Engineer: The target is a DUF6572 domain-containing protein from Motilimonas. Its site is mostly helical, with a few loop residues, and the binder is an antibody Fv, numbered sequentially along each chain.

Target: MSIEQIDQIDLISIDQANETLVLTILDTLPWDDEDVHLFALQCKINKYLDFIKTGEVYQAEPEAQGMRMAIELICKYRPHQAATEFLAKVETMLYDDTRVKFNYGPNLSTGYLDADS

Starting binder: VH: EVQLQESGPSLVKPSQTLSLTCSVTGDSFTRYFWSWIRKFPGNKLEYMGYINFLGDTYYHPSLKSRISITRDTSKNQYYLQLNSVTTEDTATYYCARIPIEYWGQGTSVTVSS VL: DIVLTQSPATLSVTPGDSVSLSCRASQSVSNNLHWYQQKSHESPRLLIKYASTLESGIPSRFSGSGSGTDFTLSINSVETEDFGMYFCQQLYTPSLTFGGGTKLEIK

Predicted starting complex, target first:
């Protein structure tokens, strides 16, 4: 599953060392239509926050009770400036309003790919 | 429980500015897109624009020169201003949360001399 | 803008009939398409989200299918409360658009 399925959770994992449940968004989209891409991200992030807020996350992962919550965005392609400004606003807003940590970056094994590959 | 409620004038004269308020209860502006949609006589729906959870706006290109959407997070309200109205702006106006699950009840606005 | 074309414009049926309503997009919208019902003097009501997911509280006689450009709303055994307007809406682009609607009316 990926960002193209804006109504689904792509990956759930636990960082035991930091007692944190990590919800991962797999962003496979190029940045050639940035308005469409950023719109999809906003919808996907909203789905992830609803998953936490409704407690559905504890039904899927009961071990997460009492843990911190994080959302991690894994981008296939490097975000442009407008996207990085948006992502920085998301990071601040999620933590200030809900205490959910937000990070983004490439797949550590491959790094960012070129959009025309 | 999330509820949206529109308020504002039901009659506006041509060339004036239409101003509407959406009052939101049961949710905050920390998520989603907070939009305005209108329904013309004849049942055509038009998406006008939104303000997102970061306070950034998007406006339909046909309205971009005369529309403004703003919010007041302390009052949990967001607003529509539509400048230079004509009789063609006569419609029922809705506020709605996007991705959508909640609509306001709608408010009928007539533009007439 | 993505144009959503709904057909037919009007569908006249007897309660108990099963019907299908079409929505076609001018370009792919993936599965980012919603179906709404609007009865006279009411706000639109979400029926189907993301092409095929039934909204909570909506009767199971409603179903949605399709992806990309061609979408269908199906009503199995229409009930008298189902008459009204039906709209599709795409959420693929920030310039959200609605279809022109299908009126479901009693024959």
């Amino acid at each position: 599953m990926s960002i193209e399925q804006i109504d689904q959770i792509d990956l759930i994992s636990i960082d035991q060392a930091n007692e944190t449940l990590v919800l991962t968004i797999l962003d496979t989209l190029p940045w050639d239509d940035e308005d469409v891409h950023l719109f999809a991200l906003q919808c996907k992030i909203n789905k992830y926050l609803d998953f936490i807020k409704t407690g559905e996350v504890y039904q899927a992962e009961p071990e997460a009770q009492g843990m911190r919550m994080a959302i991690e965005l894994i981008c296939k392609y490097r975000p442009h400036q407008a996207a990085t400004e948006f992502l920085a606003k998301v990071e601040t807003m999620l933590y200030d309003d809900t205490r959910v940590k937000f990070n983004y970056g490439p797949n550590l094994s491959t790094g960012y790919l070129d959009a025309d590959s | 429980e999330v509820q949206l409620q529109e308020s504002g004038p039901s009659l506006v004269k041509p060339s004036q500015t239409l101003s509407l308020t959406c009052s939101v209860t049961g949710d905050s502006f920390t998520r989603y897109f907070w939009s305005w949609i209108r329904k013309f006589p004849g049942n055509k729906l038009e998406y006008m624009g939104y303000i997102n959870f970061l306070g950034d706006t998007y406006y339909h290109p046909s309205l971009k020169s005369r529309i403004s959407i703003t919010r007041d997070t302390s009052k949990n309200q967001y607003y529509l201003q539509l400048n230079s109205v004509t009789t063609e702006d006569t419609a029922t106006y809705y506020c709605a949360r996007i991705p959508i699950e909640y609509w306001g009840q709608g408010t009928s606005v007539t533009v007439s001399s | 803008d993505i144009v959503l074309t709904q057909s037919p414009a009007t569908l006249s049926v007897t309660p108990g009939d099963s019907v299908s309503l079409s929505c076609r997009a001018s370009q792919s919208v993936s599965n980012n398409l919603h179906w709404y019902q609007q009865k006279s003097h009411e706000s639109p009501r979400l029926l189907i989200k993301y092409a095929s997911t039934l909204e909570s509280g909506i009767p199971s006689r409603f179903s949605g299918s399709g992806s990309g450009t061609d979408f269908t709303l199906s009503i199995n055994s229409v009930e008298t409360e189902d008459f009204g307007m039906y709209f599709c809406q795409q959420l693929y682009t920030p310039s959200l658009t609605f279809g022109g609607g299908t009126k479901l009316e009693i024959k």

Analyst: The site offers hydrophobic patches around target F39 and F86, polar Q42 and N46, and several charges. All structures and binding effects here are computed and would need experimental confirmation.

Engineer: With heavy-chain P99N plus light-chain S30R and P94L, is binding increased, decreased or unchanged?

Analyst: Greatly decreased, by prediction, so the starting design remains the parent. Heavy-chain P99 originally rests against target C43, and light-chain P94 against target D35 and F39, while light-chain S30 grazes target E4. Replacing two rigid prolines may loosen the loops, but the variant has no reliable placement to inspect.

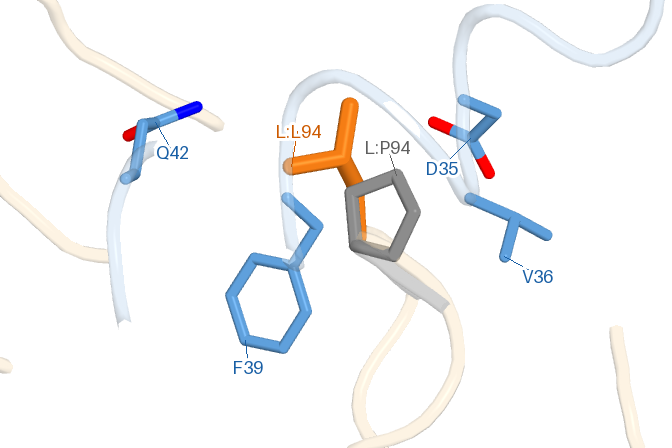
Light-chain P94L near target D35, V36, F39 and Q42, with the old side chain gray, the new orange and target residues blue. These views use one predicted model apiece and draw its polar contacts as dashes; the text goes by what most predictions agree on, which may be fewer bonds.

Engineer: Do heavy-chain Y32A and F33N with light-chain N32K tend to improve or spoil binding?

Analyst: They improve predicted binding, and this design becomes the parent. Both heavy-chain positions give up their aromatic packing, but heavy-chain R97 gains a salt bridge to target D50 and heavy-chain I98 meets target F39. Light-chain K32 adds a hydrogen bond to the target's E4 backbone. Smaller side chains may let their neighbors settle closer.

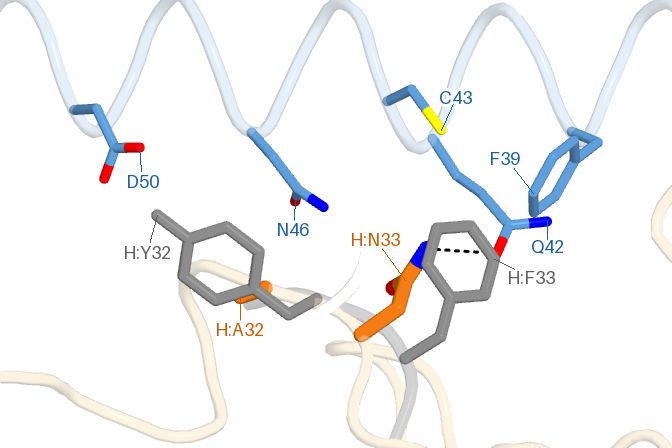
Heavy-chain F33N and Y32A near target F39, Q42, N46 and D50.

Engineer: Do heavy-chain F53A, L54I and D56L make the binder stick better?

Analyst: No, modelled binding is far worse. Alanine gives up the ring's packing across target Q42, I45, N46, V90 and L94, and leucine cannot keep the salt bridge to target K89. Isoleucine still finds hydrophobic partners, but the binder shifts position.

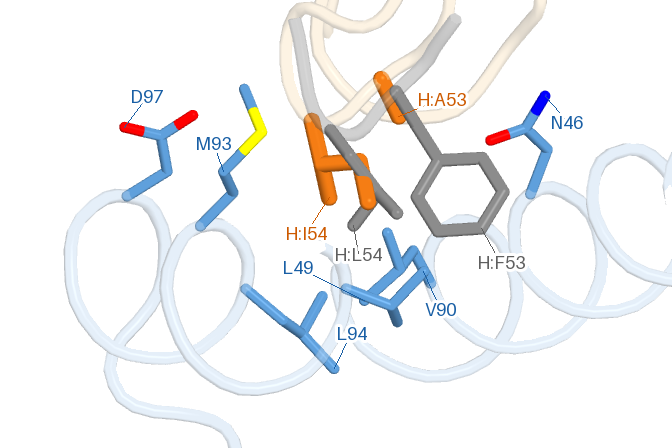
Heavy-chain L54I and F53A near target N46, V90, M93 and L94, with the old binder laid onto the new pose.

Engineer: Do heavy-chain N52R, F53L and I98R weaken the interaction?

Analyst: Yes, severely in the prediction, and no credible complex emerges. In the parent, heavy-chain N52 hydrogen-bonds to target Q42 and heavy-chain I98 lies against target F39. Long, charged arginines may fit poorly there, and the leucine's own effect cannot be separated.

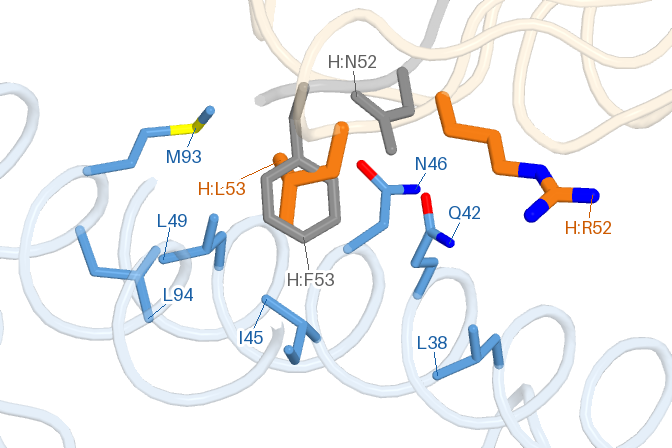
Heavy-chain F53L and N52R near target Q42, I45 and N46.

Engineer: Give a verdict on heavy-chain A32I, I98M and P99V: tighter, looser or the same?

Analyst: Looser, as computed. The new isoleucine contacts target N46 and the valine target C43, but methionine only brushes target F39. Heavy-chain Y50 also loses its hydrogen bond to target Q42. The added packing apparently fails to compensate.

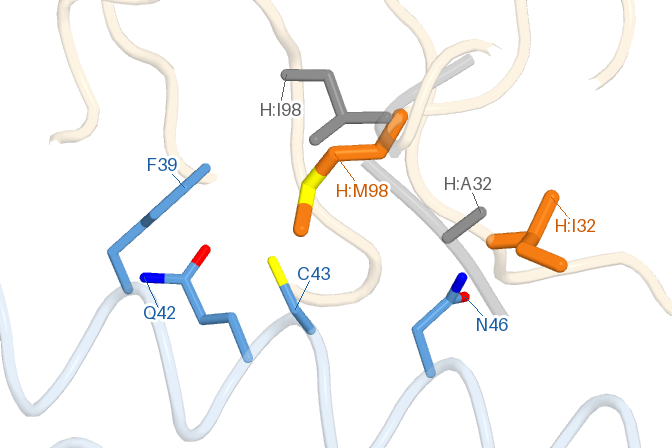
Heavy-chain I98M and A32I near target F39, C43 and N46.

Engineer: Would heavy-chain T30R with light-chain L91V and P94K be a stronger or weaker candidate?

Analyst: Weaker, the prediction suggests. Arginine gains a salt bridge to target D97 but loses threonine's contact with target M93. Lysine keeps target F39 but loses D35, while valine, like the leucine before it, hardly reaches F39. Lost packing may outweigh the charge pairing.

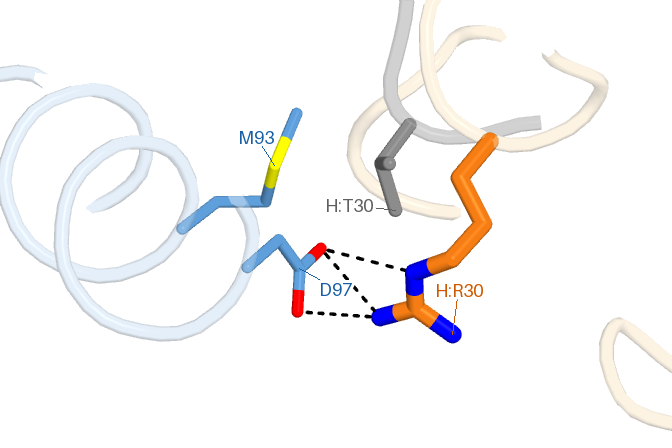
Heavy-chain T30R near target M93 and D97.

Engineer: Classify binding with heavy-chain A32H and L54Y plus light-chain Y92W: increased, decreased or unchanged?

Analyst: Predicted binding is sharply decreased. Histidine hydrogen-bonds to target N46 and D50, and tryptophan keeps the contact with target V36. However, the new tyrosine loses target V90, and neighboring heavy-chain F53 loses target Q42 and I45. Two adjacent rings may crowd this patch.

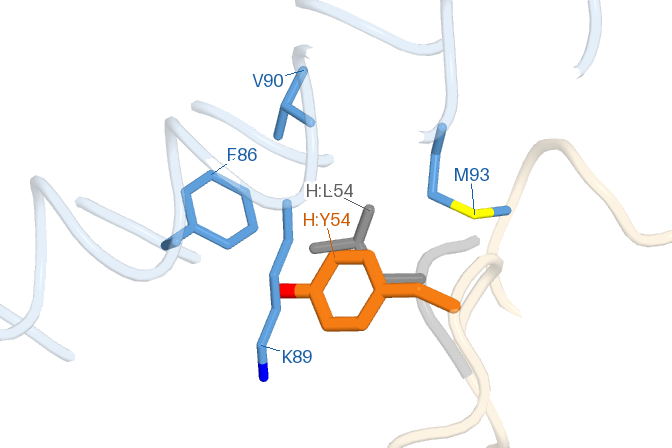
Heavy-chain L54Y near target F86, K89, V90 and M93.

Engineer: Do heavy-chain F53L and L54V improve binding or spoil it?

Analyst: They are predicted to improve it, and both pass into the new parent. Leucine trades the ring's broad contacts for target F86 and M93, while valine retains target F86, K89 and V90. Light-chain L91 also settles against target F39. Compact hydrophobic residues may seat the whole binder better.

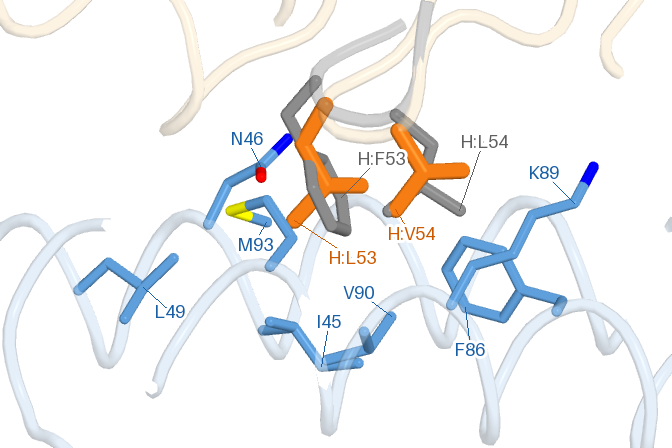
Heavy-chain F53L and L54V near target F86, K89, V90 and M93.

Engineer: Does the binder stick better with heavy-chain F29L and D56E plus light-chain S52T?

Analyst: Yes, computed binding improves, making this the parent. Glutamate preserves the salt bridge to target K89, and the other two positions make no lasting target contact before or after. Backbone hydrogen bonds appear from heavy-chain G26 to target K53 and from heavy-chain R31 to target N46. F29L might reshape that loop, though its effect is not isolated.

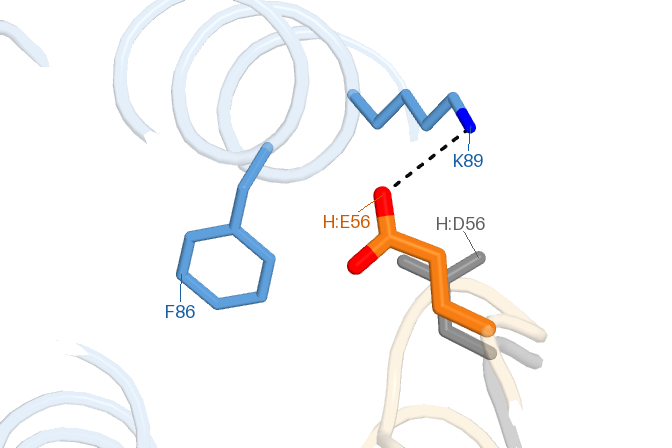
Heavy-chain D56E near target F86 and K89.

Engineer: Is the interaction weakened by heavy-chain N33F and V54L with light-chain K32N?

Analyst: Yes, it is modelled as much weaker. All three restore starting residues. Phenylalanine replaces a hydrogen bond to target Q42 with packing, and leucine adds target M93. Light-chain N32 loses the bond to the target's E4 backbone and most contact with I6. Extra hydrophobic bulk seems a poor exchange.

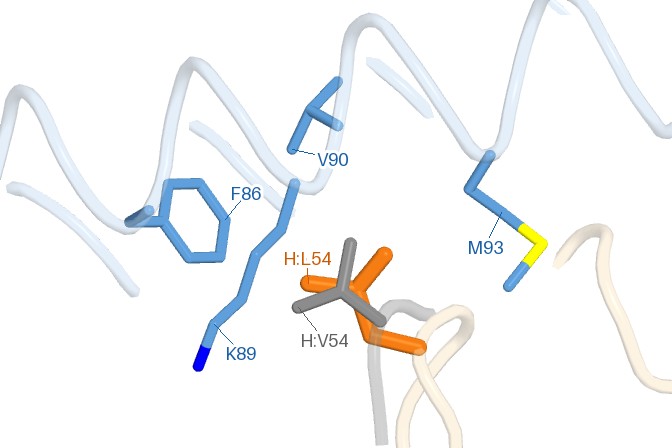
Heavy-chain V54L near target F86, K89, V90 and M93.

Engineer: Tighter, looser or the same with heavy-chain N33M and Y58N?

Analyst: About the same by prediction, so the parent stays. Methionine lies against target F39 and Q42, perhaps offsetting asparagine's lost hydrogen bond, and the replaced tyrosine only skimmed Q42. Heavy-chain N52 takes over hydrogen bonding to Q42 from heavy-chain Y50.

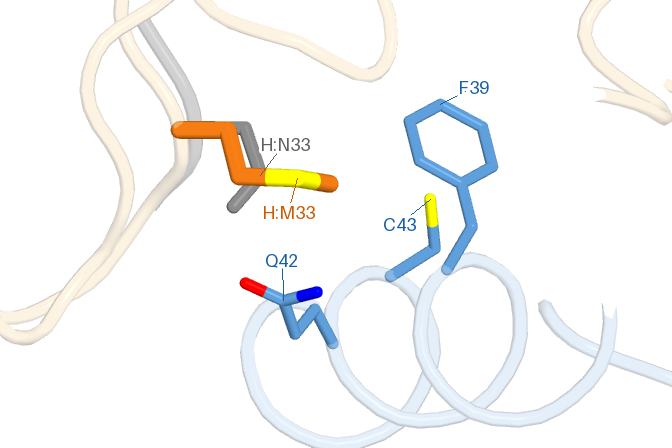
Heavy-chain N33M near target F39, Q42 and C43.

Engineer: Would heavy-chain N52S and P99W with light-chain K49D make a stronger or weaker binder?

Analyst: A far weaker one is expected. Tryptophan extends proline's contact with target C43 to F39 and N46, but serine scarcely reaches target Q42. The light-chain framework mutation removes a salt bridge to target D7, and putting an acid in its place probably adds to the cost.

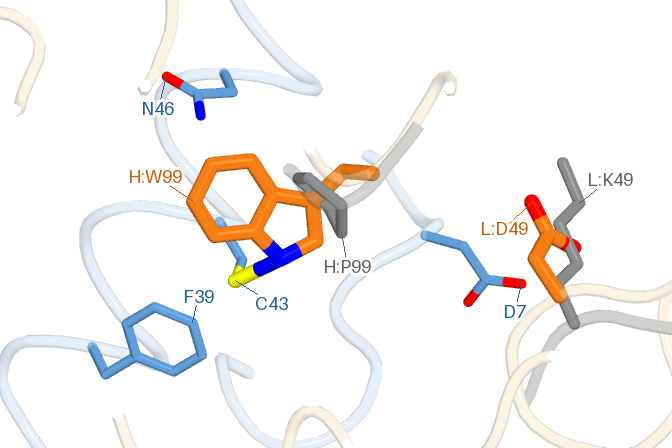
Heavy-chain P99W and light-chain K49D near target D7, F39, C43 and N46.

Engineer: Do heavy-chain G26L and light-chain L96K leave binding increased, decreased or unchanged?

Analyst: Heavily decreased in the prediction, without a dependable binding arrangement. In the parent, the glycine backbone bonds to target K53 and the leucine touches target F39. Losing glycine's flexibility or burying a charge beside that ring could each be responsible.

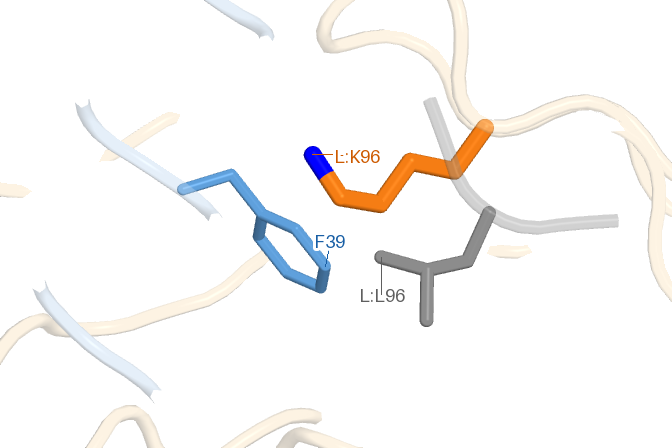
Light-chain L96K near target F39.

Engineer: Are heavy-chain R31Y and Y50P likely to improve or spoil binding?

Analyst: They spoil it, as modelled. The new tyrosine touches target K53 and T98 but loses arginine's salt bridge to target D97 and backbone bond to target N46. Proline gives up both the packing against target F39 and the hydrogen bond to target Q42.

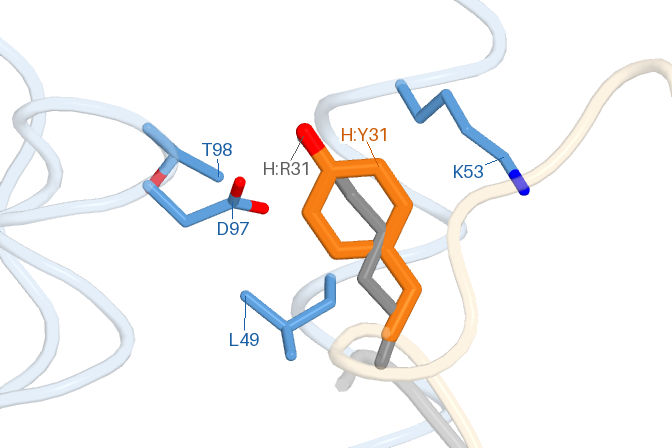
Heavy-chain R31Y near target L49, K53, D97 and T98.

Engineer: Do heavy-chain R31S and Y58N help the binder stick better?

Analyst: No, predicted binding stays roughly level, and the parent is kept. Serine loses the salt bridge to target D97 but retains the backbone bond to target N46 and hydrogen-bonds to target K53. Y58N again removes only a glancing contact. Neither original side chain appears essential.

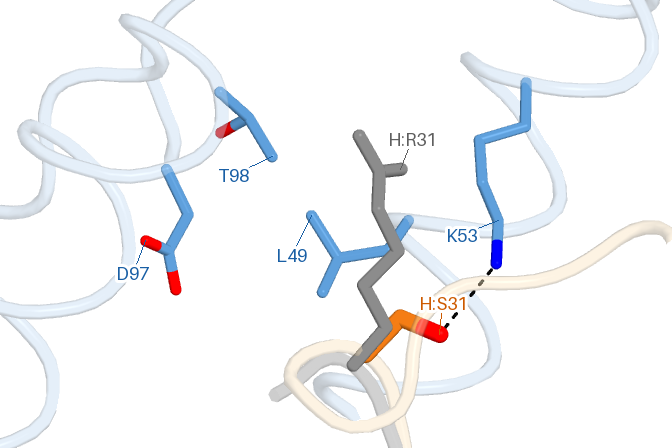
Heavy-chain R31S near target L49, K53, D97 and T98.

Engineer: Do heavy-chain D27F and Y50E weaken the interaction?

Analyst: Yes, the computed loss is large, and the binder's placement becomes uncertain. Phenylalanine removes an acid that sits close to target D50 but also pairs with target K53. Glutamate replaces the ring serving target F39 and Q42, plausibly putting charge against a hydrophobic surface.

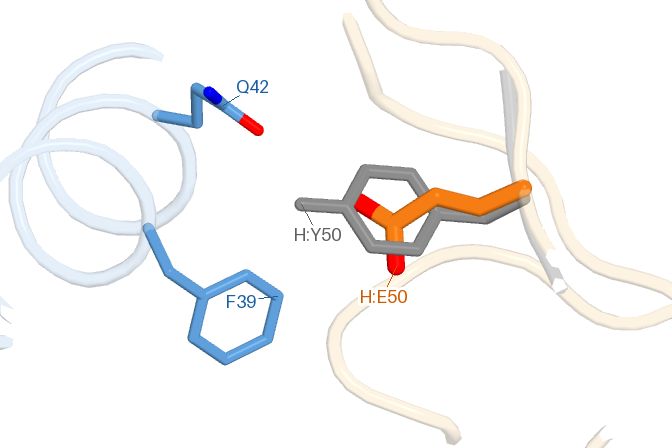
Heavy-chain Y50E near target F39 and Q42, with the variant laid onto the parent's pose.

Engineer: What is the verdict on heavy-chain L53F and I100L: tighter, looser or the same?

Analyst: Looser, by prediction. Phenylalanine adds target I45, N46, V90 and L94 to its contacts, while I100L loses a faint touch on target D7. Heavy-chain R31 loses its backbone bond to target N46, and heavy-chain P99 leaves target C43. The larger ring may gain contacts at its neighbors' expense.

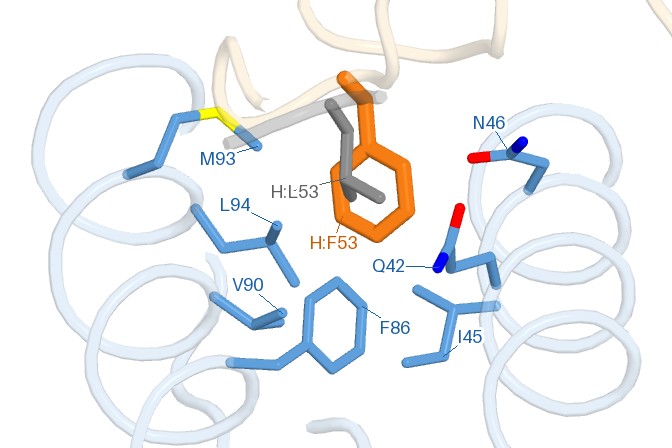
Heavy-chain L53F near target Q42, I45, N46, F86, V90 and L94.

Engineer: Which design comes out best overall?

Analyst: The one carrying heavy-chain F29L, Y32A, F33N, F53L, L54V and D56E with light-chain N32K and S52T. Its predicted binding is far better than the start's, and its interface is confidently modelled.

Sequence: VH: EVQLQESGPSLVKPSQTLSLTCSVTGDSLTRANWSWIRKFPGNKLEYMGYINLVGETYYHPSLKSRISITRDTSKNQYYLQLNSVTTEDTATYYCARIPIEYWGQGTSVTVSS VL: DIVLTQSPATLSVTPGDSVSLSCRASQSVSNKLHWYQQKSHESPRLLIKYATTLESGIPSRFSGSGSGTDFTLSINSVETEDFGMYFCQQLYTPSLTFGGGTKLEIK

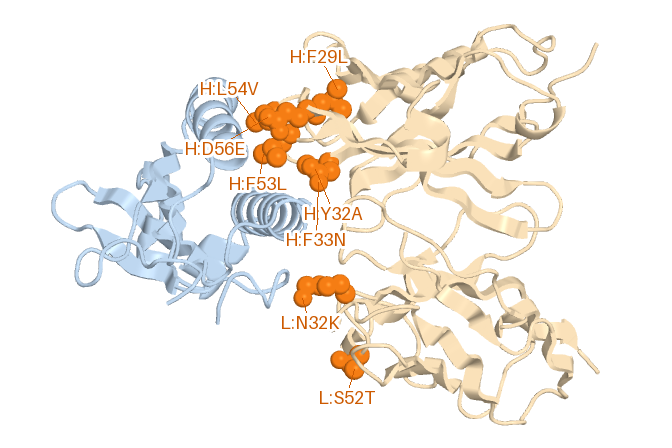
The whole final complex, with the target pale blue, the binder pale orange and side chains that differ from the start as orange spheres.

Engineer: What does this target want from a binder?

Analyst: The predictions favor uncharged packing around target F39, supplied by heavy-chain Y50 and I98 and light-chain P94 and L96, with heavy-chain P99 against target C43. At the patch around target F86, they favor compact hydrophobic residues such as heavy-chain L53 and V54. A small heavy-chain residue 32 also fits, with asparagine or methionine next to it facing target Q42.

The favored design pairs heavy-chain D27, E56 and R97 with target K53, K89 and D50 respectively, and light-chain K49 with target D7. Light-chain K32 reaches the target's E4 backbone.

Because the mutations come in groups, these individual preferences are inferences. Still, the predictions argue against charges beside target F39, aromatic bulk at heavy-chain 53 and 54, replacing the interface prolines, and giving up the salt bridges to target K89 and D7.